The target was a Salmonella enterica protein annotated as profilin, possibly a single domain of it. Its site was a largely hydrophobic face of β-strands, bordered by lysines and a loop of mixed polar and nonpolar residues.

Target sequence: MQHVDIRSQIITGAWEIDSDMKFCELHGDVAEVFNDATKSFVGVKYSPVLYVGKQVVSGCNYMFVCKQILSTEHKDTHVVKMVVYKPVAGKAEILSVEQLL

Starting design, a helical minibinder of 93 residues: MLEPFKKMFKAVGLSEKEAKKLAERVEKKFKGKDLKKIPKEEVIDYLLLNGIILLLNSLIAKGPGSEEEEKMKKNIKKFEKKVKEFEKKYLNN

Predicted starting complex, target first:
């Protein structure tokens, strides 16, 4: 009991930054979460740039930086910060989109 | 002009001080350049890569362990190459 490995403990509410950051590409299960949350929009496309990290809740919150590409004549493009909630069971849903640029 | 760059760098994970300092440095590199002649997507990528490089360097300074540090260093090298290519093509040559 007294020799619990602290690294095996889950820190609820803390954001865990991804140490293997890839540019404009996502890892398997993270890609699946992003695609699940973003595939059904009309008038806008979200293209991932960076998976920043995750926060364990009842399920997981995932933080992304992505390009928001509007279906306008000029394909207006913004950079946004997006938080996606993936519940233990069910569809991933976007909790927030914050325009950065 | 600094506020959008700083906001973006903070969103990548940089502290307020780091984001402000980086935004000032990057803005100076564009001084006197016609941004309309540079593809917007490449400008966005350049900004984000600068933010990521600084973040990874700051995480390495915290001593994350040899395996994680090696991944970060490998990515930094790849991203720095892309940054230098952009600067050579559009900003300094």
């Amino acid at each position: 009991m007294q020799h619990v490995d602290i690294r095996s403990q889950i820190i609820t509410g803390a954001w865990e930054i991804d140490s293997d950051m890839k540019f404009c590409e996502l890892h398997g299960d993270v890609a699946e979460v992003f695609n699940d949350a973003t595939k059904s929009f009309v008038g806008v496309k979200y293209s991932p740039v960076l998976y920043v990290g995750k926060q364990v809740v009842s399920g997981c919150n995932y933080m992304f930086v992505c390009k928001q590409i509007l279906s306008t004549e000029h394909k207006d493009t913004h950079v946004v910060k997006m938080v996606v909630y993936k519940p233990v069971a069910g569809k991933a849903e976007i909790l927030s989109v914050e325009q950065l640029l | 002009m600094l506020e959008p760059f700083k906001k973006m760098f903070k969103a990548v994970g940089l502290s307020e001080k780091e984001a402000k300092k980086l935004a000032e440095r990057v803005e100076k590199k564009f001084k006197g350049k016609d941004l309309k002649k540079i593809p917007k997507e490449e400008v966005i990528d350049y900004l984000l890569l600068n933010g990521i490089i600084l973040l990874l360097n700051s995480l390495i300074a915290k001593g994350p362990g040899s395996e994680e540090e090696e991944k970060m260093k490998k990515n930094i090298k790849k991203f720095e190459k892309k940054v230098k290519e952009f600067e050579k093509k559009y900003l300094n040559n």

The binder initially laid helix 3 across the target's Met21, Phe23, Val49 and Leu50. Helix 1 met the target's C-terminus, and helix 4 met the loop around its Ser19 and Asp20. Structures and binding changes alike were computed, not measured in a laboratory. Each trial mutated the best design so far, called the parent sequence.

## Trial 1: D45E

D45E scored below the parent sequence. Binder Asp45 had rested against the target's Phe23 and formed a salt bridge with its Lys67. Glutamate kept the charge, but its extra methylene may have spoiled the fit; the variant could not be placed reliably.

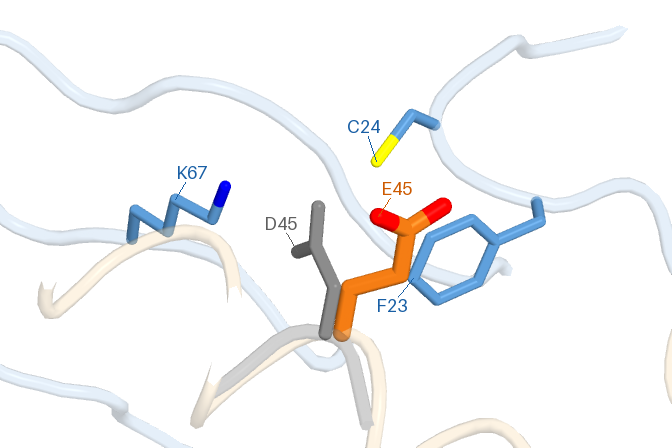
D45E overlaid on the earlier pose, with the old side chain gray, the new one orange, and target Phe23, Cys24 and Lys67 blue. Throughout, dashed lines are the polar contacts of just the one model drawn; the text follows the consensus of the predictions, so the two can differ.

## Trial 2: F79L

Predicted affinity decreased with F79L. Binder Phe79 had packed against target Phe23, a pairing of aromatic rings that leucine could not reproduce. That loss was a plausible cause, although the new pose was uncertain.

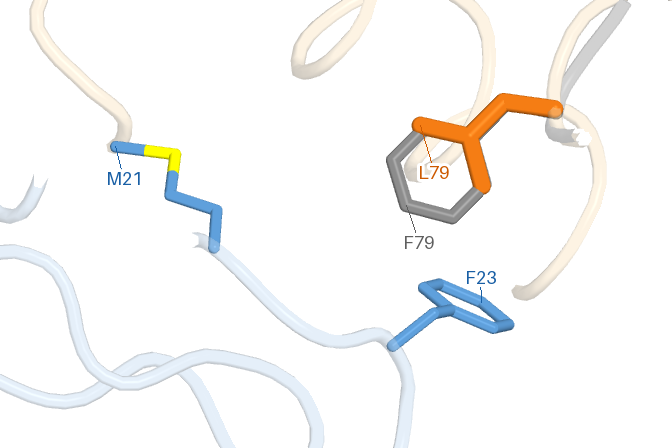
F79L overlaid on the earlier pose, beside target Met21 and Phe23.

## Trial 3: G13Q

G13Q ranked higher and was carried forward. Gly13, in a binder loop, had made no steady contact, whereas glutamine reached target Ile17 and Met63. The added packing apparently outweighed the loss of a salt bridge between binder Lys7 and target Glu98.

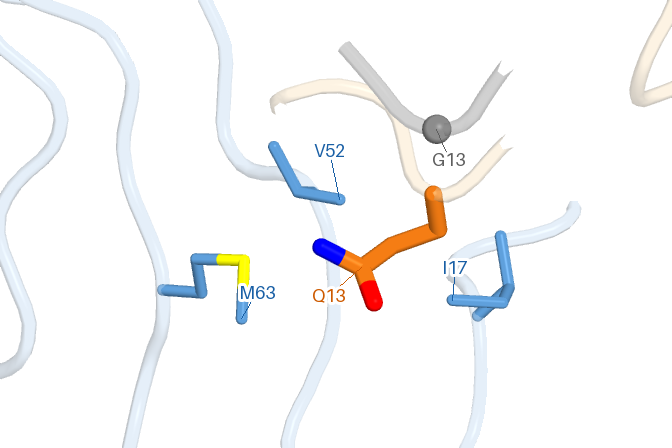
G13Q with target Ile17, Val52 and Met63.

## Trial 4: M72R

M72R scored far below the parent sequence. Met72, on binder helix 4, had lain against target Ser19. With the longer, charged arginine, no dependable pose emerged to explain the drop.

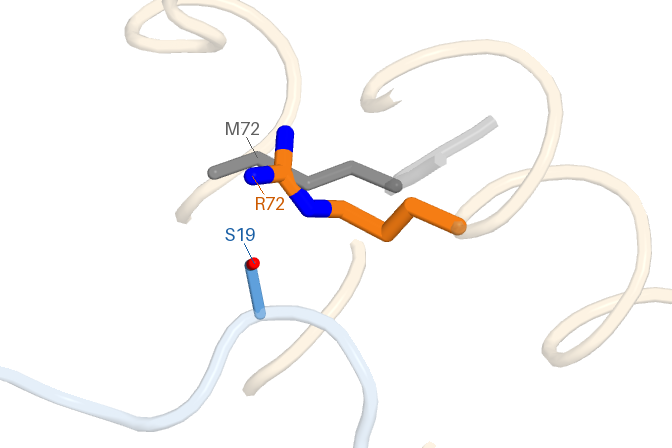
M72R beside target Ser19.

## Trial 5: K7R

With K7R, predicted affinity increased, and the mutation was kept. On binder helix 1, Lys7 had hydrogen-bonded to the backbone of target Gln99. Arginine bonded instead to the backbone of target Leu100 and also packed against that residue. Its broad guanidinium group probably suited a spot offering both a backbone partner and a nonpolar surface.

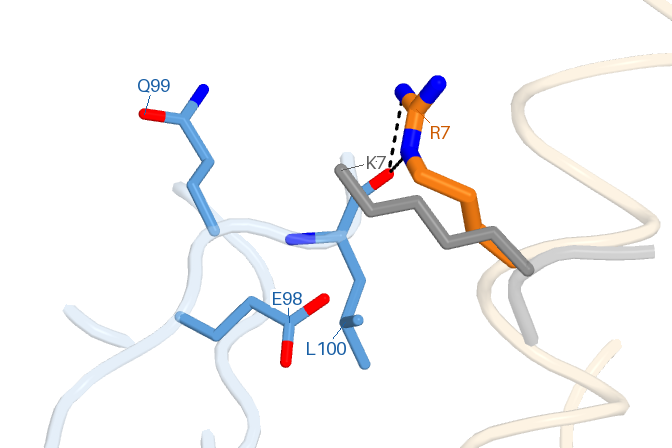
K7R with target Glu98, Gln99 and Leu100.

## Trial 6: L56F

L56F ranked lower. Both leucine and phenylalanine touched target Met21 from helix 3, but binder Asn75 lost its hydrogen bonds to target Asp20 and the Met21 backbone. The larger ring may have disturbed this neighboring polar contact.

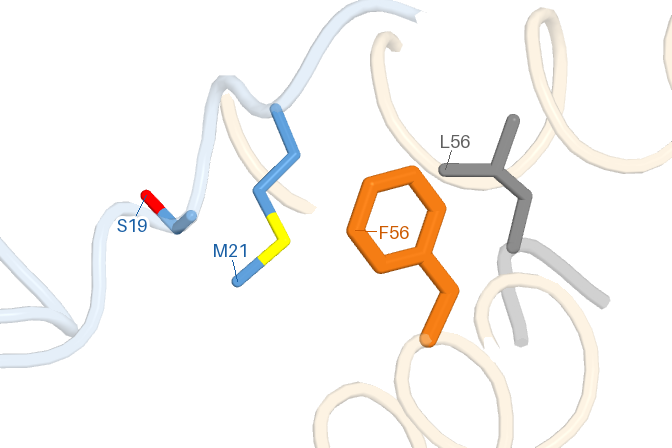
L56F with target Ser19 and Met21.

## Trial 7: M72R

M72R, now in a binder carrying Arg7, ranked far lower. Arginine lay against target Ser19 as methionine had, and binder Phe79 gained contact with target Lys22. These contacts did not account for so large a drop.

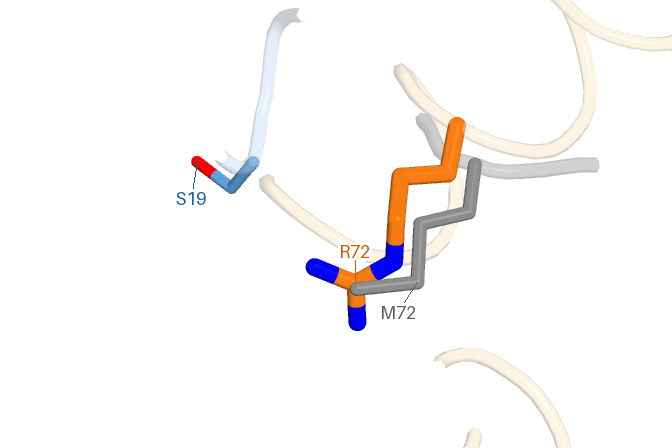
M72R next to target Ser19.

## Trial 8: M8V/A11G/V12S/L56F

M8V/A11G/V12S/L56F decreased predicted affinity. Binder Met8 had covered target Val79 and Leu101, and Ala11 the target's Lys81 and Leu100; their smaller replacements only grazed the C-terminus. In a different pose, binder Ser12 met target Leu101 and binder Phe56 met target Leu50. Thinner packing by helix 1 was a possible cause, but was not isolated.

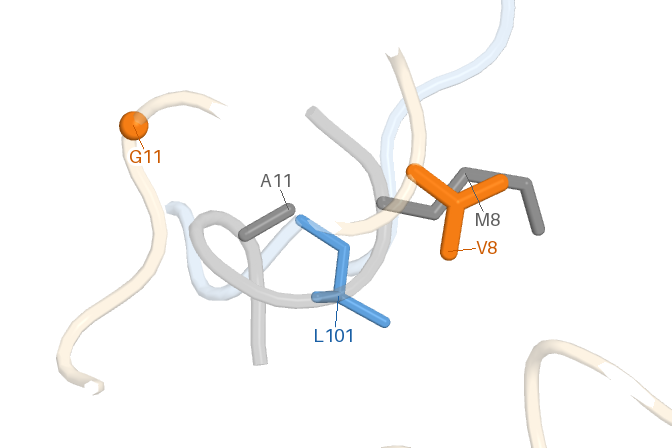
A11G and M8V near target Leu101, with the old binder overlaid on the new pose.

## Trial 9: L55F

L55F scored about level with the parent sequence and was not kept. The pose shifted, and this helix 3 position exchanged target Met21 for Val65, Lys81 and Leu100. Losses elsewhere, including the hydrogen bond from binder Asn75 to target Asp20, may have cancelled the new packing.

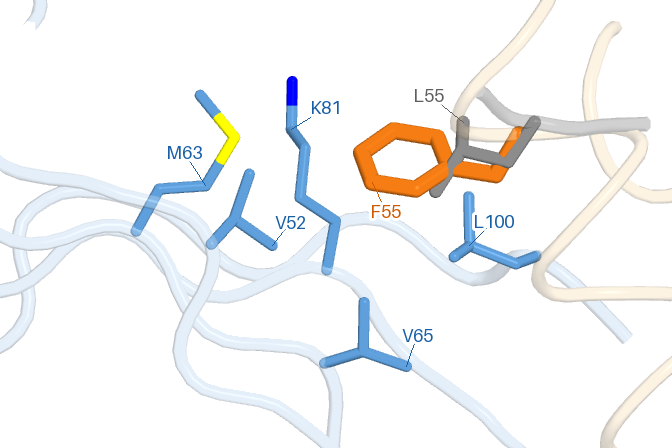
L55F with target Val65, Lys81 and Leu100, the old binder overlaid on the new pose.

## Trial 10: E69M

Predicted affinity decreased sharply with E69M. Neither side chain at this helix 4 position made steady contact with the target, yet the binder adopted a different pose. Any effect of removing the charge was presumably indirect.

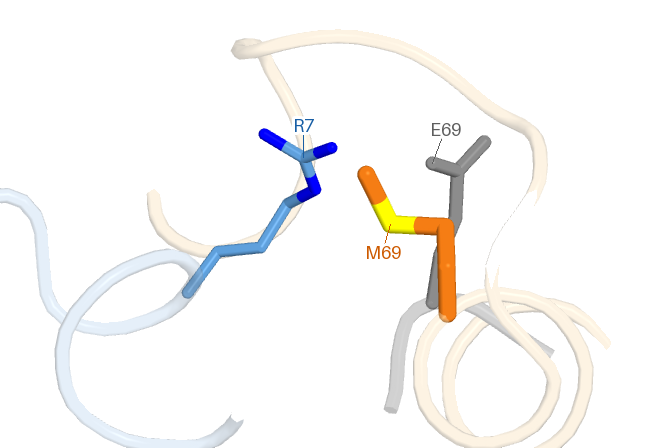
E69M and the target's own Arg7, with the old binder overlaid on the new pose.

## Trial 11: K20E

K20E ranked lower. This charge reversal on binder helix 2 lay away from the interface, but binder Glu68 lost contact with target Ser19, and binder Asn75 lost its hydrogen bond to target Asp20. How the effect travelled was unclear.

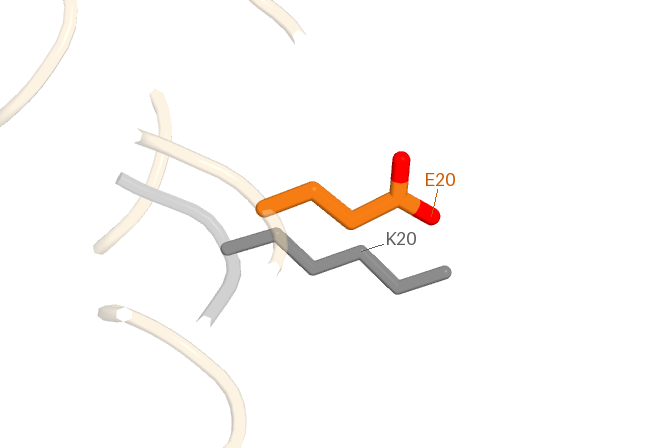
K20E, with no target residue close enough to draw.

## Trial 12: R7K/M8Y/N75L/F79Y

R7K/M8Y/N75L/F79Y scored far below the parent sequence. Binder Arg7 and Met8 had held the target's C-terminus, while Asn75 and Phe79 had held its loop. Leucine could not make asparagine's side-chain hydrogen bonds, and the tyrosines added bulk, but with four mutations and no reliable pose, none could be blamed individually.

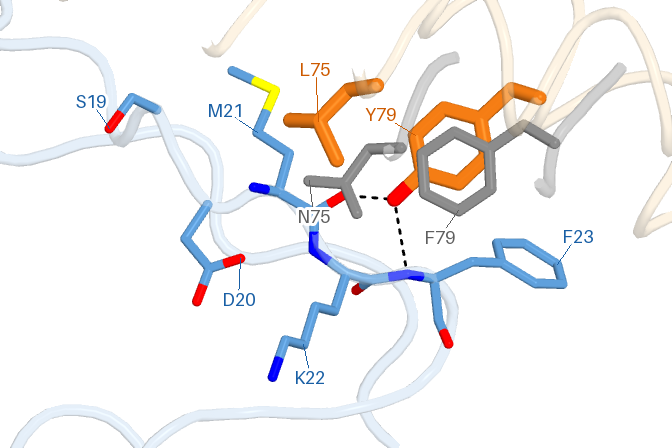
F79Y and N75L beside the target loop from Ser19 to Phe23.

## Trial 13: R7P

R7P ranked far lower. The hydrogen bond and packing between binder Arg7 and target Leu100 disappeared, and in a changed pose proline merely brushed target Leu101. Proline donates no hydrogen bond and may also have distorted helix 1.

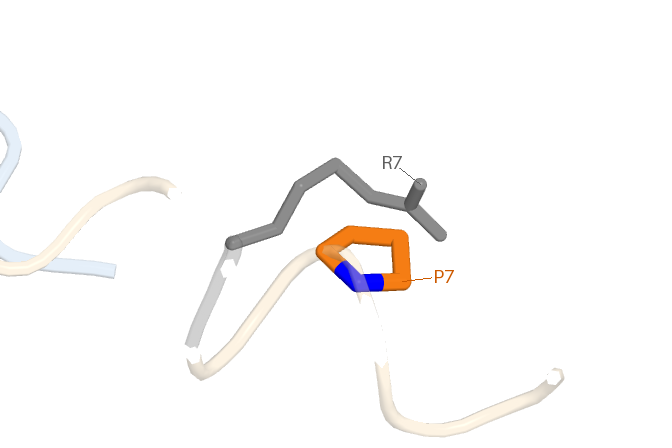
R7P, with the old binder overlaid on the new pose and no target residue close enough to draw.

## Trial 14: K40G/D45H/L49Y/L55F

K40G/D45H/L49Y/L55F greatly decreased predicted affinity. All four helix 3 residues had engaged the target: Lys40 at its Thr77 backbone, Asp45 at its Lys67 and Phe23, Leu49 at its Phe23, and Leu55 at its Met21. Removing a hydrogen-bond donor and a negative charge may have contributed, but the variant's placement was too uncertain to tell.

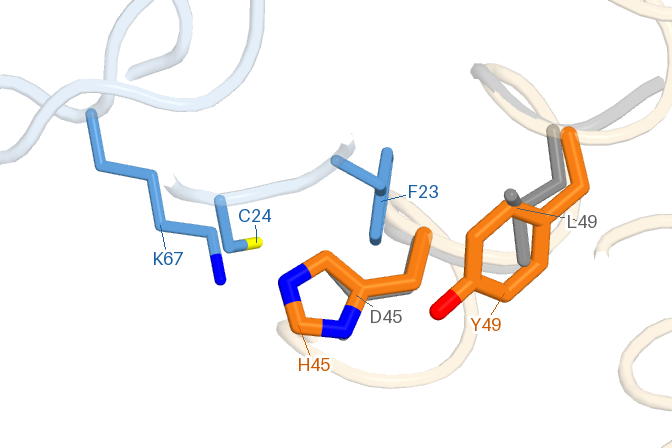
D45H and L49Y overlaid on the earlier pose, with target Phe23, Cys24 and Lys67.

## Trial 15: L54Q/L55F/L56F/M72R

L54Q/L55F/L56F/M72R scored above the parent sequence and replaced it. Both new phenylalanines kept the leucines' contact with target Met21, while Phe55 added the target's Ile17 and Phe56 its Asp20. Binder Leu59 gained contact with target Ser19, which Arg72 only skimmed, and position 54 stayed off the interface. Some packing was lost, including that of binder Ile52 on target Met21.

Broader coverage of the target loop may explain the gain. Singly, L55F had been neutral, while L56F and M72R had ranked lower in earlier parent sequences, so their effects appeared to depend on context. L54Q was never tested alone.

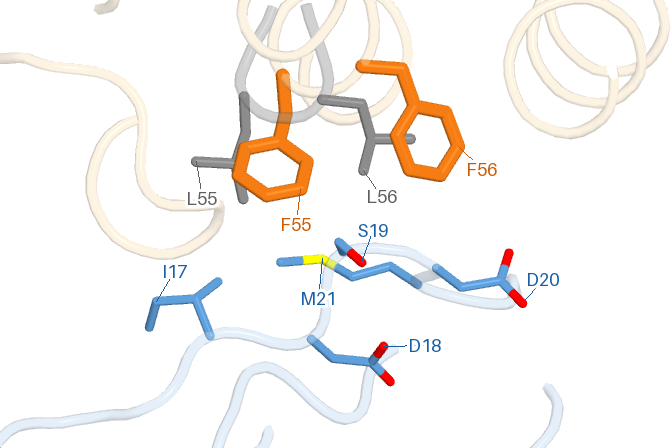
L55F and L56F beside the target loop from Ile17 to Met21.

## Trial 16: I52T

I52T ranked far lower. Ile52, on binder helix 3, had packed against target Phe23 and Leu50, whereas threonine made only glancing contact with target Met21 and Leu50. Binder Phe56 and Leu59 also lost contacts with the target loop. A smaller, polar side chain probably suited this hydrophobic patch poorly.

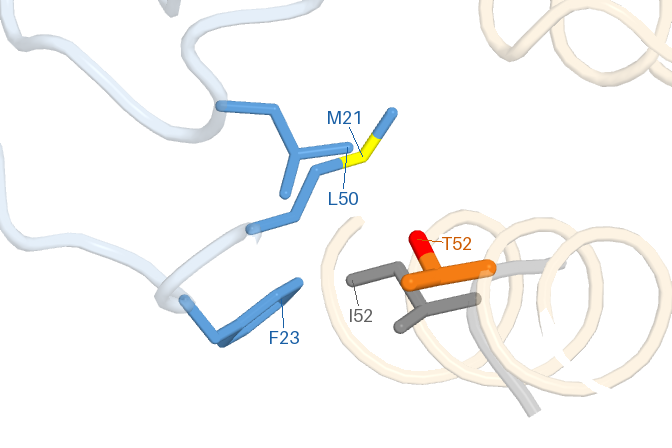
I52T with target Met21, Phe23 and Leu50.

## Trial 17: S66K

S66K increased predicted affinity and was retained. Neither residue at this helix 4 position steadily touched the target. However, binder Arg72 gained hydrogen bonds to the side chain and backbone of target Ser19, which binder Phe55 now also contacted. Lysine may have acted indirectly, by adjusting how the helix sat.

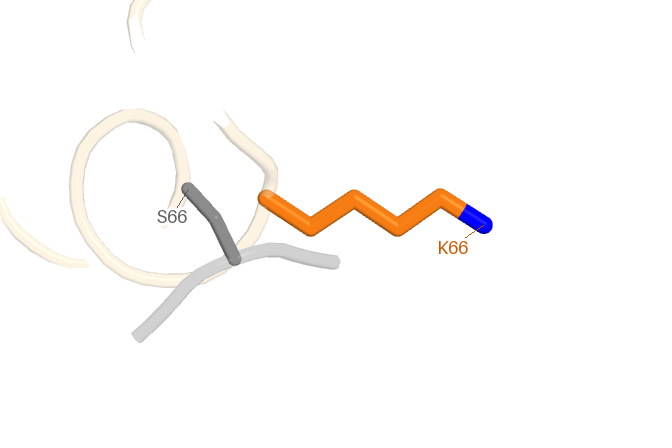
S66K, with no target residue near enough to draw.

## Trial 18: R7K/I53L/F55R/F56L

R7K/I53L/F55R/F56L scored below the parent sequence. Binder Arg55 and Leu56 kept contact with target Met21 but gave up the rings' reach to target Ile17, Ser19 and Asp20. Binder Lys7 formed a salt bridge with target Glu98 and bonded to the backbone of target Gln99 instead of Leu100; position 53 remained out of contact. Reduced loop coverage was a plausible cause, though not an isolated one.

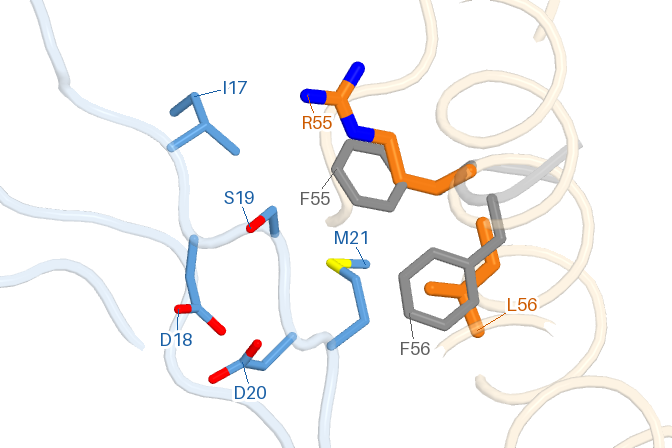
F55R and F56L beside the target loop from Ile17 to Met21.

## The final design and what the predictions favored

The best design came from trial 17 and ranked far higher than the start, with a confidently predicted interface. It carried K7R/G13Q/L54Q/L55F/L56F/S66K/M72R.

Final sequence: MLEPFKRMFKAVQLSEKEAKKLAERVEKKFKGKDLKKIPKEEVIDYLLLNGIIQFFNSLIAKGPGKEEEEKRKKNIKKFEKKVKEFEKKYLNN

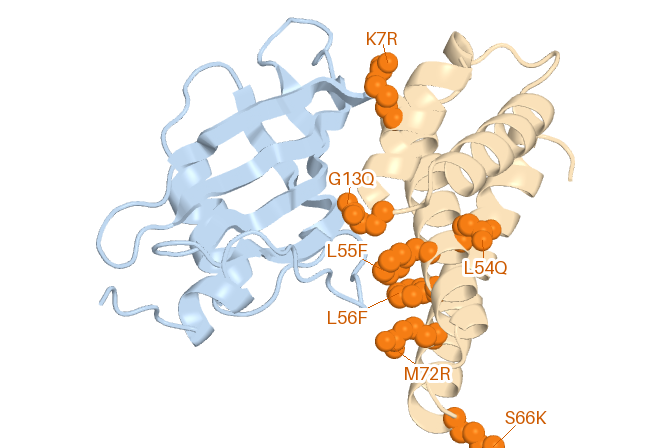
The final complex, with the target pale blue, the binder pale orange and side chains differing from the start as orange spheres.

The predictions favored a hydrophobic center, with binder Leu48, Leu49, Ile52 and Phe79 covering the patch around target Phe23, Val49 and Leu50, and a short acidic side chain at position 45 facing target Lys67. At the target's C-terminus they favored binder Arg7, for backbone hydrogen bonding and packing, alongside nonpolar Met8 and Ala11. Binder Gln13 extended the contact to target Ile17.

The target loop was best served by aromatic rings at binder positions 55 and 56, with Arg72 engaging the target's Ser19 and Asp20. These three were favored only when introduced together with Gln54, and Lys66 improved the design further.

The predictions argued against a small polar residue at position 52, proline at 7, a longer acid at 45, leucine at 79, and Phe56 or Arg72 introduced alone. They also warned against treating noncontacting binder positions, such as 20 and 69, as free to change.